A phenylalanine on a loop was the landmark of this site on the target, a putative salivary secreted protein. The binder was a 71-residue, four-helix miniprotein. All structures and effects described here were computed, not measured.

Target sequence: MSLLKSAFFIIFLTGLWTIETTLATSCEGLSHNATYGQRKQGDGLIFRDHVVKSWKFLRYAATDVKYPLRGQIPRNITYIEIVDQYQNGHGGCSSIIKGGVGEDYVTIHIKSQFNRGFDFKIKMYGMKGKVEN

Starting binder: DDDARVDELYDAFMVFVRRPSRDDAERLERLTERLSDAEQERFRARMDDFFARYGEDLKDEVSDALERLLQ

Computed backbone of the complex, before any changes:
């Protein structure tokens, strides 16, 4: 156990460290864009939304964006694109808090900067199914 | 042009931040609703300057106080 743990621990930590490299939350620069995963052959658009919140006086605005919507057939997510419509550095910050690429669900949390709103366009791609009810 | 409404809102903010109360929080909201878009932008600029001088961490305290006092 201990010897095996020590040797495998080093290899396991190296592998875990490599796997855990990316936190794709962006809150820097003039537009706070974020992308997750990569487009794959045969995937298609499975979700699109335009998420806007007005500024909240001396507070923060926030919302969660969830896929799938009630009644949608869940698909395996390959790529998520979050495009900040602000180009002045005052846009919100987005992060994935549940699910994501490789899953068939996701929750994206968006929080504004202090005394500001936000405006994001979101697209998600996933593996298409043929027959749905 | 004249910044009388922005000045009034700023003074109300200074009263609120010293001793947060529901009445003063509600007054801030009423005063804010009377501002034009241009006046709101000027007020936001004064708030940016205020928090840069007196502490960015005060933003969270103000936000928390308003959230509790207004709902």
């Amino acid at each position: 156990m201990s010897l095996l743990k020590s040797a495998f621990f080093i290899i396991f930590l190296t592998g875990l460290w490599t796997i855990e490299t990316t936190l794709a939350t962006s809150c820097e620069g003039l537009s706070h864009n974020a992308t997750y995963g990569q487009r794959k052959q045969g995937d298609g658009l499975i979700f699109r939304d335009h998420v806007v919140k007005s500024w909240k006086f001396l507070r923060y605005a926030a919302t969660d964006v969830k896929y799938p919507l009630r009644g949608q057939i869940p698909r395996n997510i390959t790529y998520i694109e979050i495009v900040d419509q602000y180009q002045n550095g005052h846009g919100g910050c987005s992060s994935i808090i549940k699910g994501g690429v490789g899953e068939d669900y996701v929750t994206i949390h968006i929080k504004s900067q202090f005394n500001r709103g936000f405006d994001f366009k979101i697209k998600m791609y996933g593996m298409k199914g043929k027959v749905e009810n | 042009d004249d910044d009388a409404r922005v000045d009034e809102l700023y003074d109300a903010f200074m009263v609120f931040v010293r001793r947060p109360s529901r009445d003063d929080a509600e007054r801030l909201e009423r005063l804010t609703e009377r501002l034009s878009d241009a006046e709101q932008e000027r007020f936001r600029a004064r708030m940016d300057d205020f928090f840069a001088r007196y502490g960015e961490d005060l933003k969270d305290e103000v936000s928390d106080a308003l959230e509790r006092l207004l709902q």

That phenylalanine, Phe57, shared the target site with Trp55, Lys56, Leu58, Arg59 and Tyr60, and with Phe114, Asn115 and Arg116 from another stretch of chain. Every edit was to the binder, and each candidate was compared with the parent sequence, meaning the best design up to that point.

E29K/F51Y/L66V changed Glu29, salt-bridged to target Arg59; Phe51, against Phe114; and Leu66, against target Leu58 and Arg59. The binder was predicted to hold on more loosely than the parent sequence. Tyr51 and Val66 kept those partners, but Lys29 only grazed Phe57. The lost salt bridge was a plausible cause.

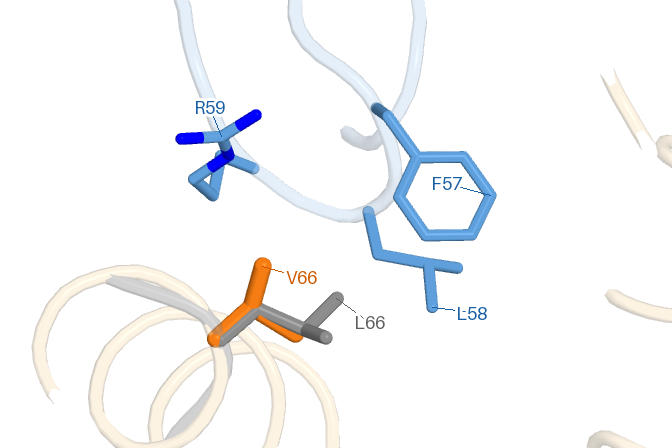
L66V near target Phe57, Leu58 and Arg59, with the old binder laid onto the new pose (old side chain gray, new orange, target blue). Here and below, any dashes link polar atoms that lie close in one sampled model; only those that persist from model to model count as bonds in the text.

R44F/S63Y replaced Arg44 in helix 3, which lay against target Trp55, Asn115 and Arg116, and Ser63 in helix 4, against Arg59 and Tyr60. Predicted affinity moved sharply downward. No reliable pose emerged, so crowding by the new rings was only a guess.

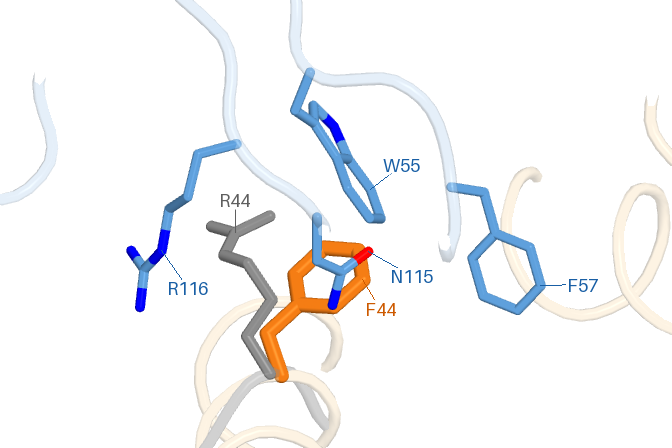
R44F laid onto the earlier pose, with target Trp55, Phe57, Asn115 and Arg116.

F13M/L28Y/E29R altered the binder's contacts with target Leu58, Phe57 and Arg59, respectively. The prediction: binding far down versus the parent sequence. The binder could not be placed confidently, though repulsion between Arg29 and target Arg59 may have contributed.

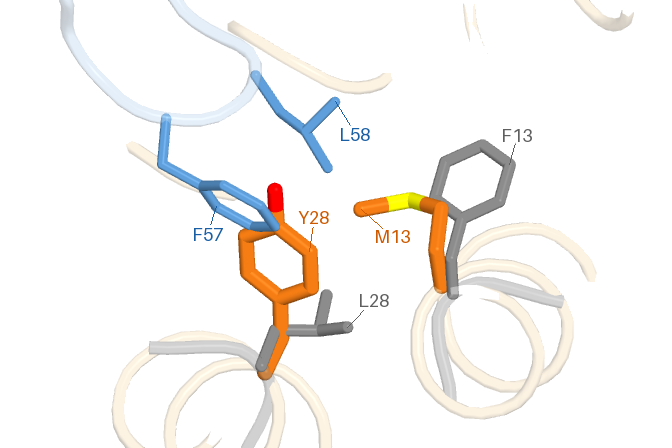
L28Y and F13M laid onto the earlier pose, with target Phe57 and Leu58.

Q40K/K59M/S63V changed Gln40, hydrogen-bonded to target Trp55; Lys59, against Phe114; and Ser63, against Arg59 and Tyr60. Its computed affinity trailed the parent sequence's badly. Without a dependable pose, contacts could not explain why.

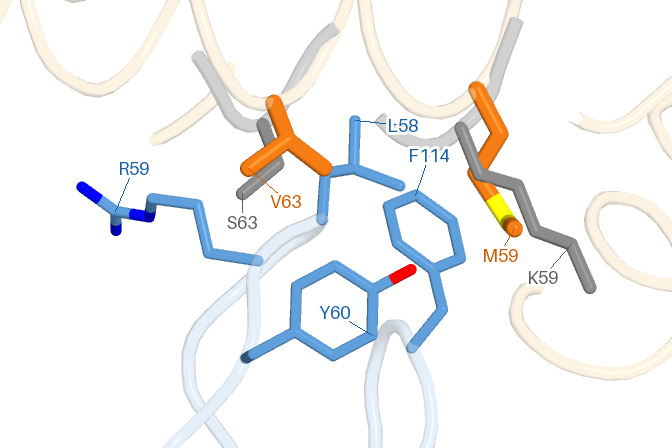
S63V and K59M with target Leu58, Arg59, Tyr60 and Phe114.

T32Y/L70Q replaced Thr32, which touched target Trp55 and Phe57, and Leu70, which brushed Arg59. Versus the parent sequence, it was predicted to bind worse. Tyr32 kept both aromatic partners and Gln70 hydrogen-bonded to Arg59, but binder Ser63 and Glu67 lost Arg59, and Glu67 also lost its bridge to Lys56. The new bond apparently did not cover those losses.

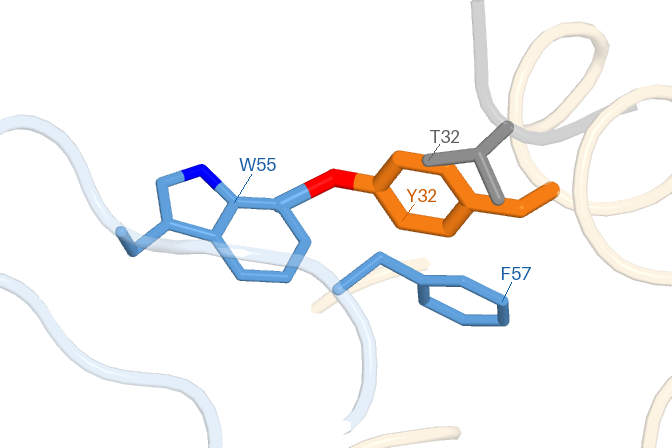
T32Y with target Trp55 and Phe57.

L28W/F43E changed residues that met target Phe57 from helices 2 and 3. The modelled binder held on more loosely than the parent sequence. The pose shifted: Trp28 reached target Phe57 and Leu58, Glu43 had no stable partner, and binder Leu9 left Phe57. Extra bulk and a carboxylate probably suited this greasy pocket poorly.

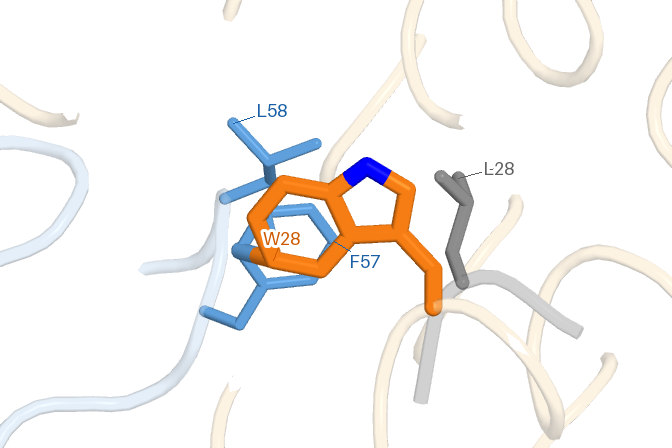
L28W with target Phe57 and Leu58.

T32N/A45E edited Thr32, beside target Trp55 and Phe57, and Ala45, which had no lasting contact. Predicted affinity moved upward, and this became the parent sequence. Asn32 touched only Phe57, and Glu45 found no partner. Binder Phe43 gained target Leu58 while Val62 lost it, and Gln40 lost its hydrogen bond. These trades did not clearly explain the gain.

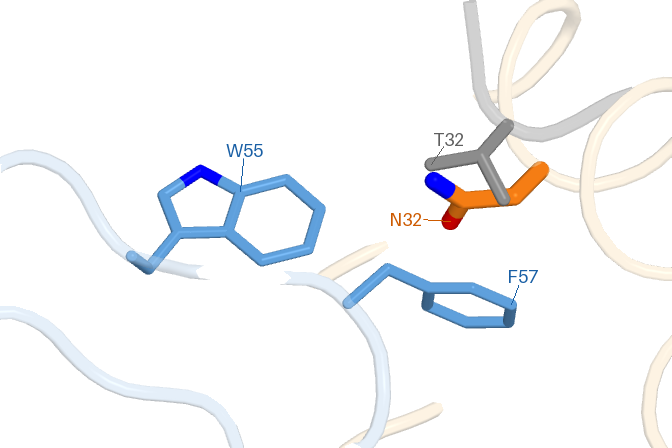
T32N with target Trp55 and Phe57.

N32D/E41V/F51W changed Asn32, on target Phe57; Glu41, by then salt-bridged to Arg116; and Phe51, on Phe114. The computed result: binding down versus the parent sequence. Asp32 and Trp51 kept their partners, but the bridge vanished, binder Leu28 lost Phe57, and Phe43 and Met47 lost target Leu58. Either the missing bridge or the looser packing could have been responsible.

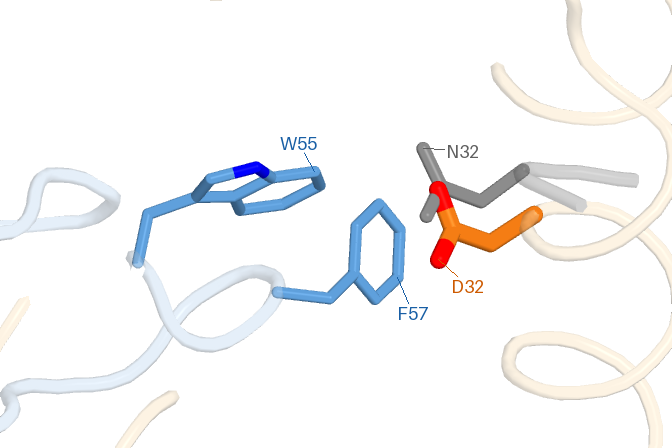
N32D with target Trp55 and Phe57.

E29D/K59A shortened Glu29, paired with target Arg59, and Lys59, resting on Phe114. Its predicted affinity trailed that of the parent sequence. Ala59 still touched Phe114, but Asp29 lost the bridge, and binder Glu67 switched its own from Lys56 to Arg59. Aspartate was perhaps too short to reach from helix 2.

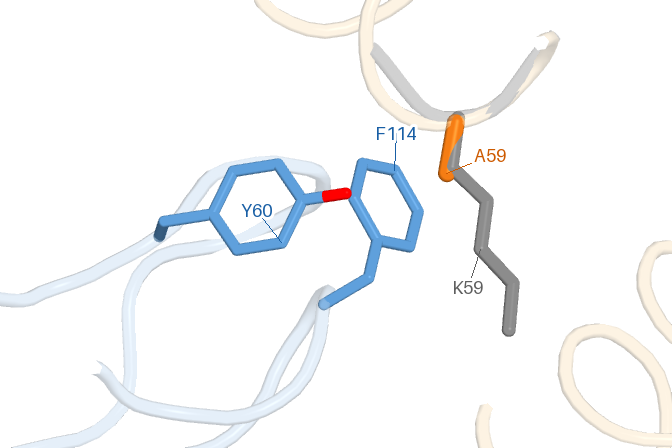
K59A with target Tyr60 and Phe114.

L9Y/L28F/E67R replaced two leucines on target Phe57, plus Glu67, which bridged to Lys56 and touched Arg59. It was expected to bind far worse than the parent sequence. No trustworthy pose resulted; an overfilled pocket and charge repulsion were both possible.

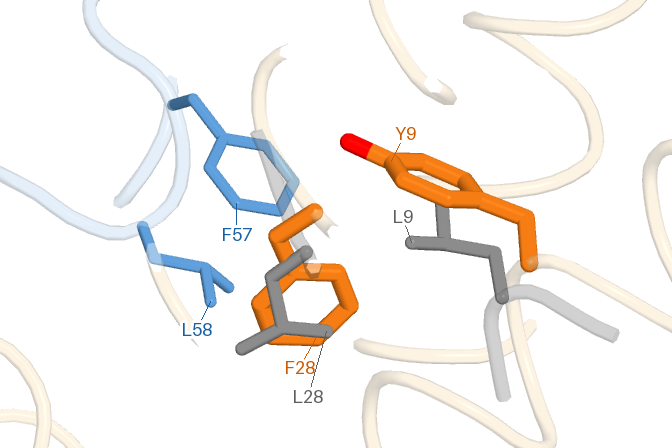
L28F and L9Y with target Phe57 and Leu58.

D48L/L58R/E67D changed Asp48 and the binder's own Leu58, neither then in steady contact, and Glu67, partner of target Lys56 and Arg59. The binder was predicted to hold on more tightly than the parent sequence, and all three edits were carried forward. Asp67 bridged to Arg59, Leu48 skimmed Phe114 and Arg116, and Arg58 stayed unengaged. Binder Met47 gained Phe114 and Asn115, and Val62 regained target Leu58. The new bridge and packing plausibly outweighed the losses, which included Glu41's bridge.

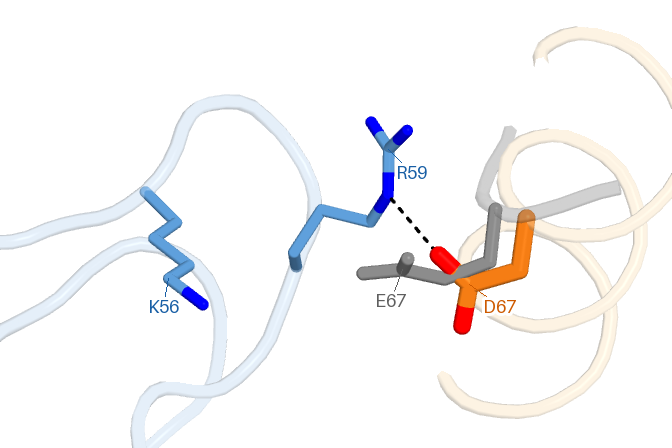
E67D with target Lys56 and Arg59.

M14E/D23R/D60G edited two positions outside the interface and Asp60, which lay against and hydrogen-bonded to target Tyr60. Predicted affinity hardly moved, so the parent sequence stayed. Gly60 scarcely reached Tyr60, while binder Ser63 regained Arg59. The hydrogen bond seemed dispensable.

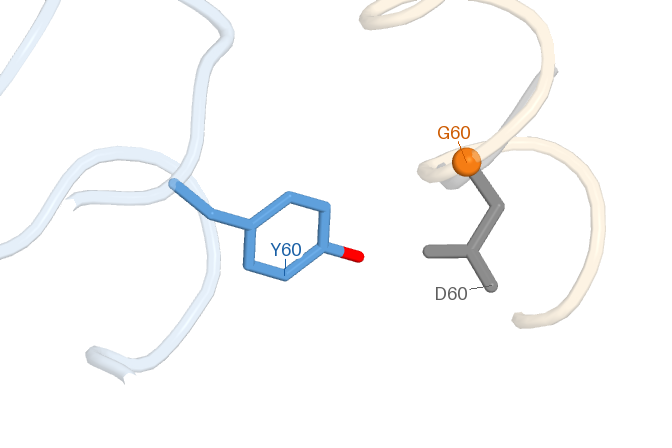
D60G with target Tyr60.

Q40K/R44D/F51Y changed helix 3 at Gln40, on target Trp55; Arg44, hydrogen-bonded to the Asn115 backbone and close to Arg116; and Phe51, on Phe114. The prediction: binding far down versus the parent sequence. Asp44 bridged to Arg116, but the pose shifted, Lys40 nearly left Trp55, and binder Met47 lost Phe114 and Asn115. Matching the charges apparently could not replace the backbone bond and packing.

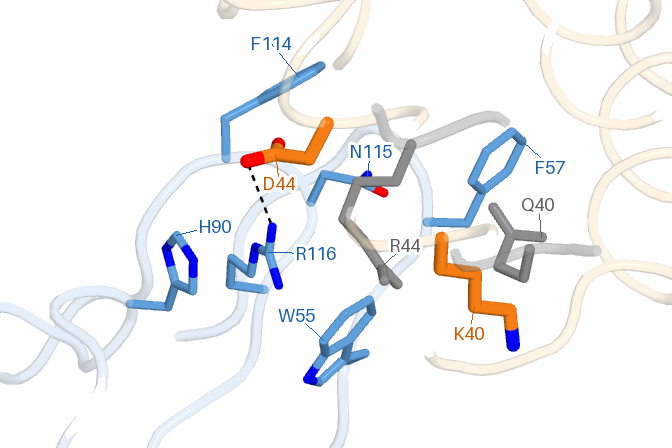
R44D and Q40K with target Trp55, Phe57, His90, Phe114, Asn115 and Arg116.

F51L/E61R replaced Phe51, on target Phe114, and Glu61, which had no regular partner. Its computed affinity roughly equalled that of the parent sequence, which was kept. Leu51 still met Phe114, suggesting that this contact did not require a ring.

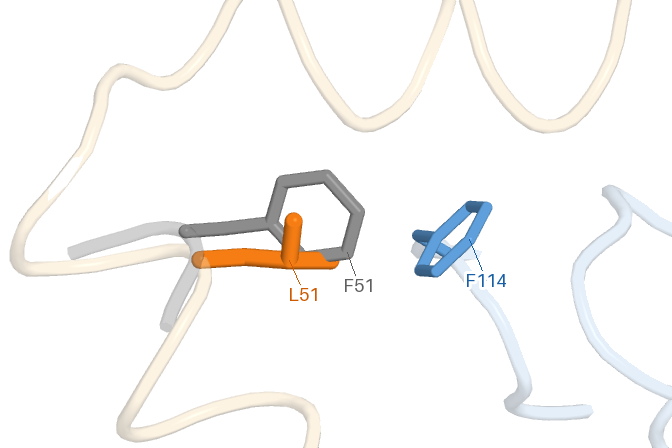
F51L with target Phe114.

L28V/F43K/L48A changed Leu28 and Phe43, both on target Phe57, and Leu48, at the fringe of Phe114 and Arg116. Versus the parent sequence, it was predicted to bind far worse. Val28 and Lys43 still touched Phe57, but Ala48 fell out of contact and binder Met47 lost Phe114 and Asn115. Putting a charge in the pocket while trimming hydrophobic surface was probably costly.

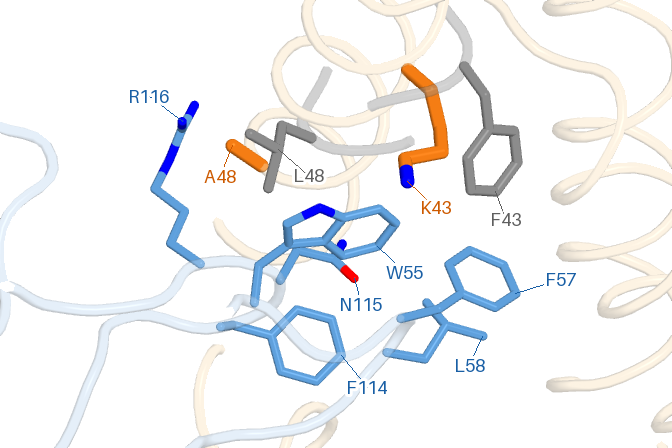
F43K and L48A with target Trp55, Phe57, Leu58, Phe114, Asn115 and Arg116.

L28A/E29K/K59E altered the binder's contacts with target Phe57, Arg59 and Phe114, respectively. The modelled grip was much looser than the parent sequence's. Ala28 and Lys29 both touched Phe57, while Glu59 only brushed Tyr60. Position 29's salt bridge was gone, as were Arg44's bond to Asn115 and packing by binder Leu9 and Gln40, losses that likely added up.

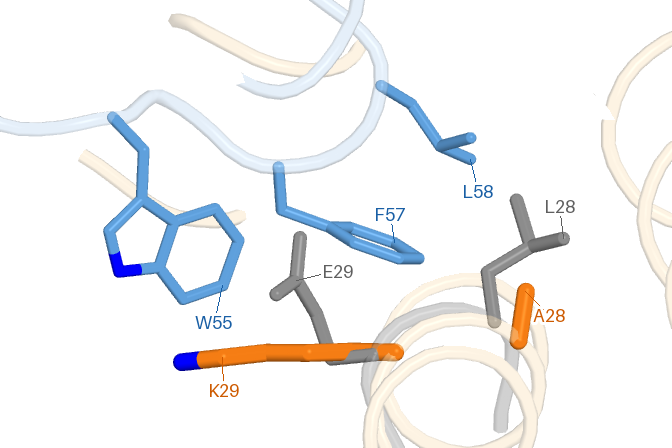
E29K and L28A with target Trp55, Phe57 and Leu58, the old binder laid onto the new pose.

R44Q/D60W replaced Arg44 and Asp60, hydrogen-bonded to the target's Asn115 backbone and Tyr60, respectively. Predicted affinity moved steeply downward. Both new side chains made only glancing contact with those partners. Since glycine had been tolerated at 60, suspicion fell on losing Arg44, although tryptophan's bulk could also have mattered.

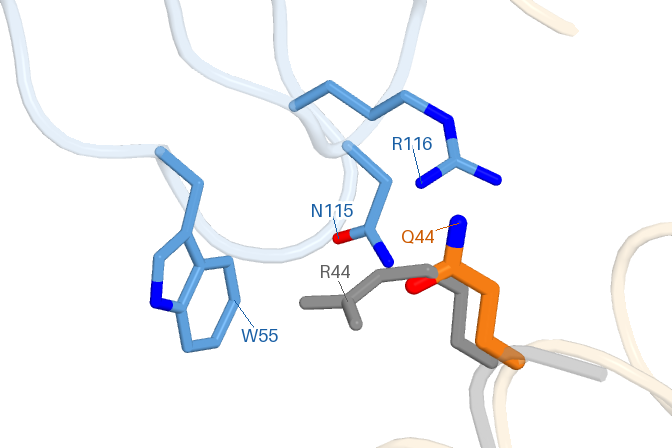
R44Q with target Trp55, Asn115 and Arg116.

E41Q/D60G changed Glu41, no longer in steady contact, and Asp60, on target Tyr60. The computed result: binding about flat versus the parent sequence, which stayed. Gln41 had no partner and Gly60 just grazed Tyr60, again suggesting that Asp60 contributed little.

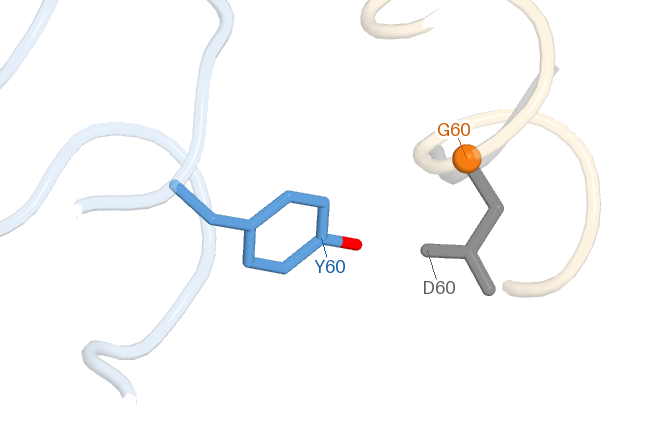
D60G beside target Tyr60.

L9I/F43R edited two residues lying against target Phe57. Its predicted affinity trailed the parent sequence's by a wide margin. Both kept that contact and Arg43 hydrogen-bonded to Asn115, but binder Arg44 moved its backbone bond to Phe114, and Met47 lost Phe114 and Asn115. As with glutamate and lysine, charge at 43 looked unwelcome, though it was never tested alone.

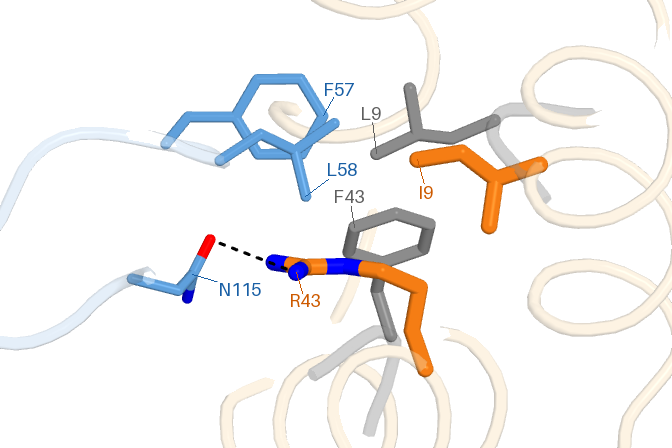
F43R and L9I with target Phe57, Leu58 and Asn115.

The best design overall carried T32N/A45E/D48L/L58R/E67D. It had a confidently modelled interface and was predicted to bind far better than the start, although no single edit could take the credit.

Final binder: DDDARVDELYDAFMVFVRRPSRDDAERLERLNERLSDAEQERFRERMLDFFARYGEDRKDEVSDALDRLLQ

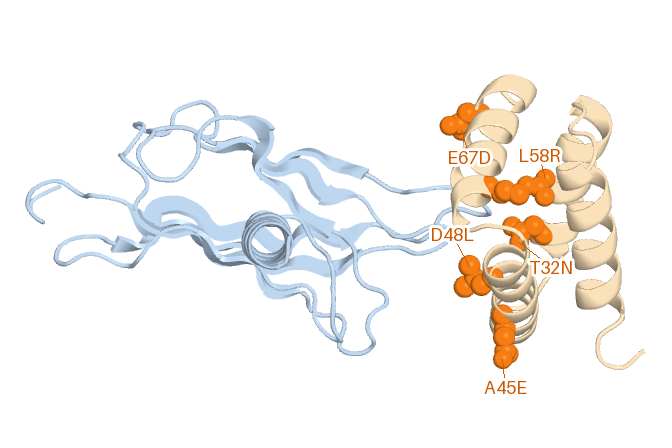
The final complex, with the target pale blue, the binder pale orange and side chains changed from the start as orange spheres.

The predictions favored a hydrophobic pocket for target Phe57 and Leu58, built from binder Leu9, Phe13, Leu28, Phe43, Met47, Val62 and Leu66, with neutral Asn32 alongside and Gln40 on target Trp55. They favored acids for target Arg59, glutamate at 29 and aspartate at 67, and they favored Arg44 on the target's Asn115 backbone despite nearby Arg116. Target Phe114 was covered by binder Met47, Lys59 and either phenylalanine or leucine at 51, while position 60 tolerated glycine. Judging from these combined edits, the things to avoid were charge at 43, a positive or shorter residue at 29, resizing Leu28, enlarging Ser63 and replacing Arg44.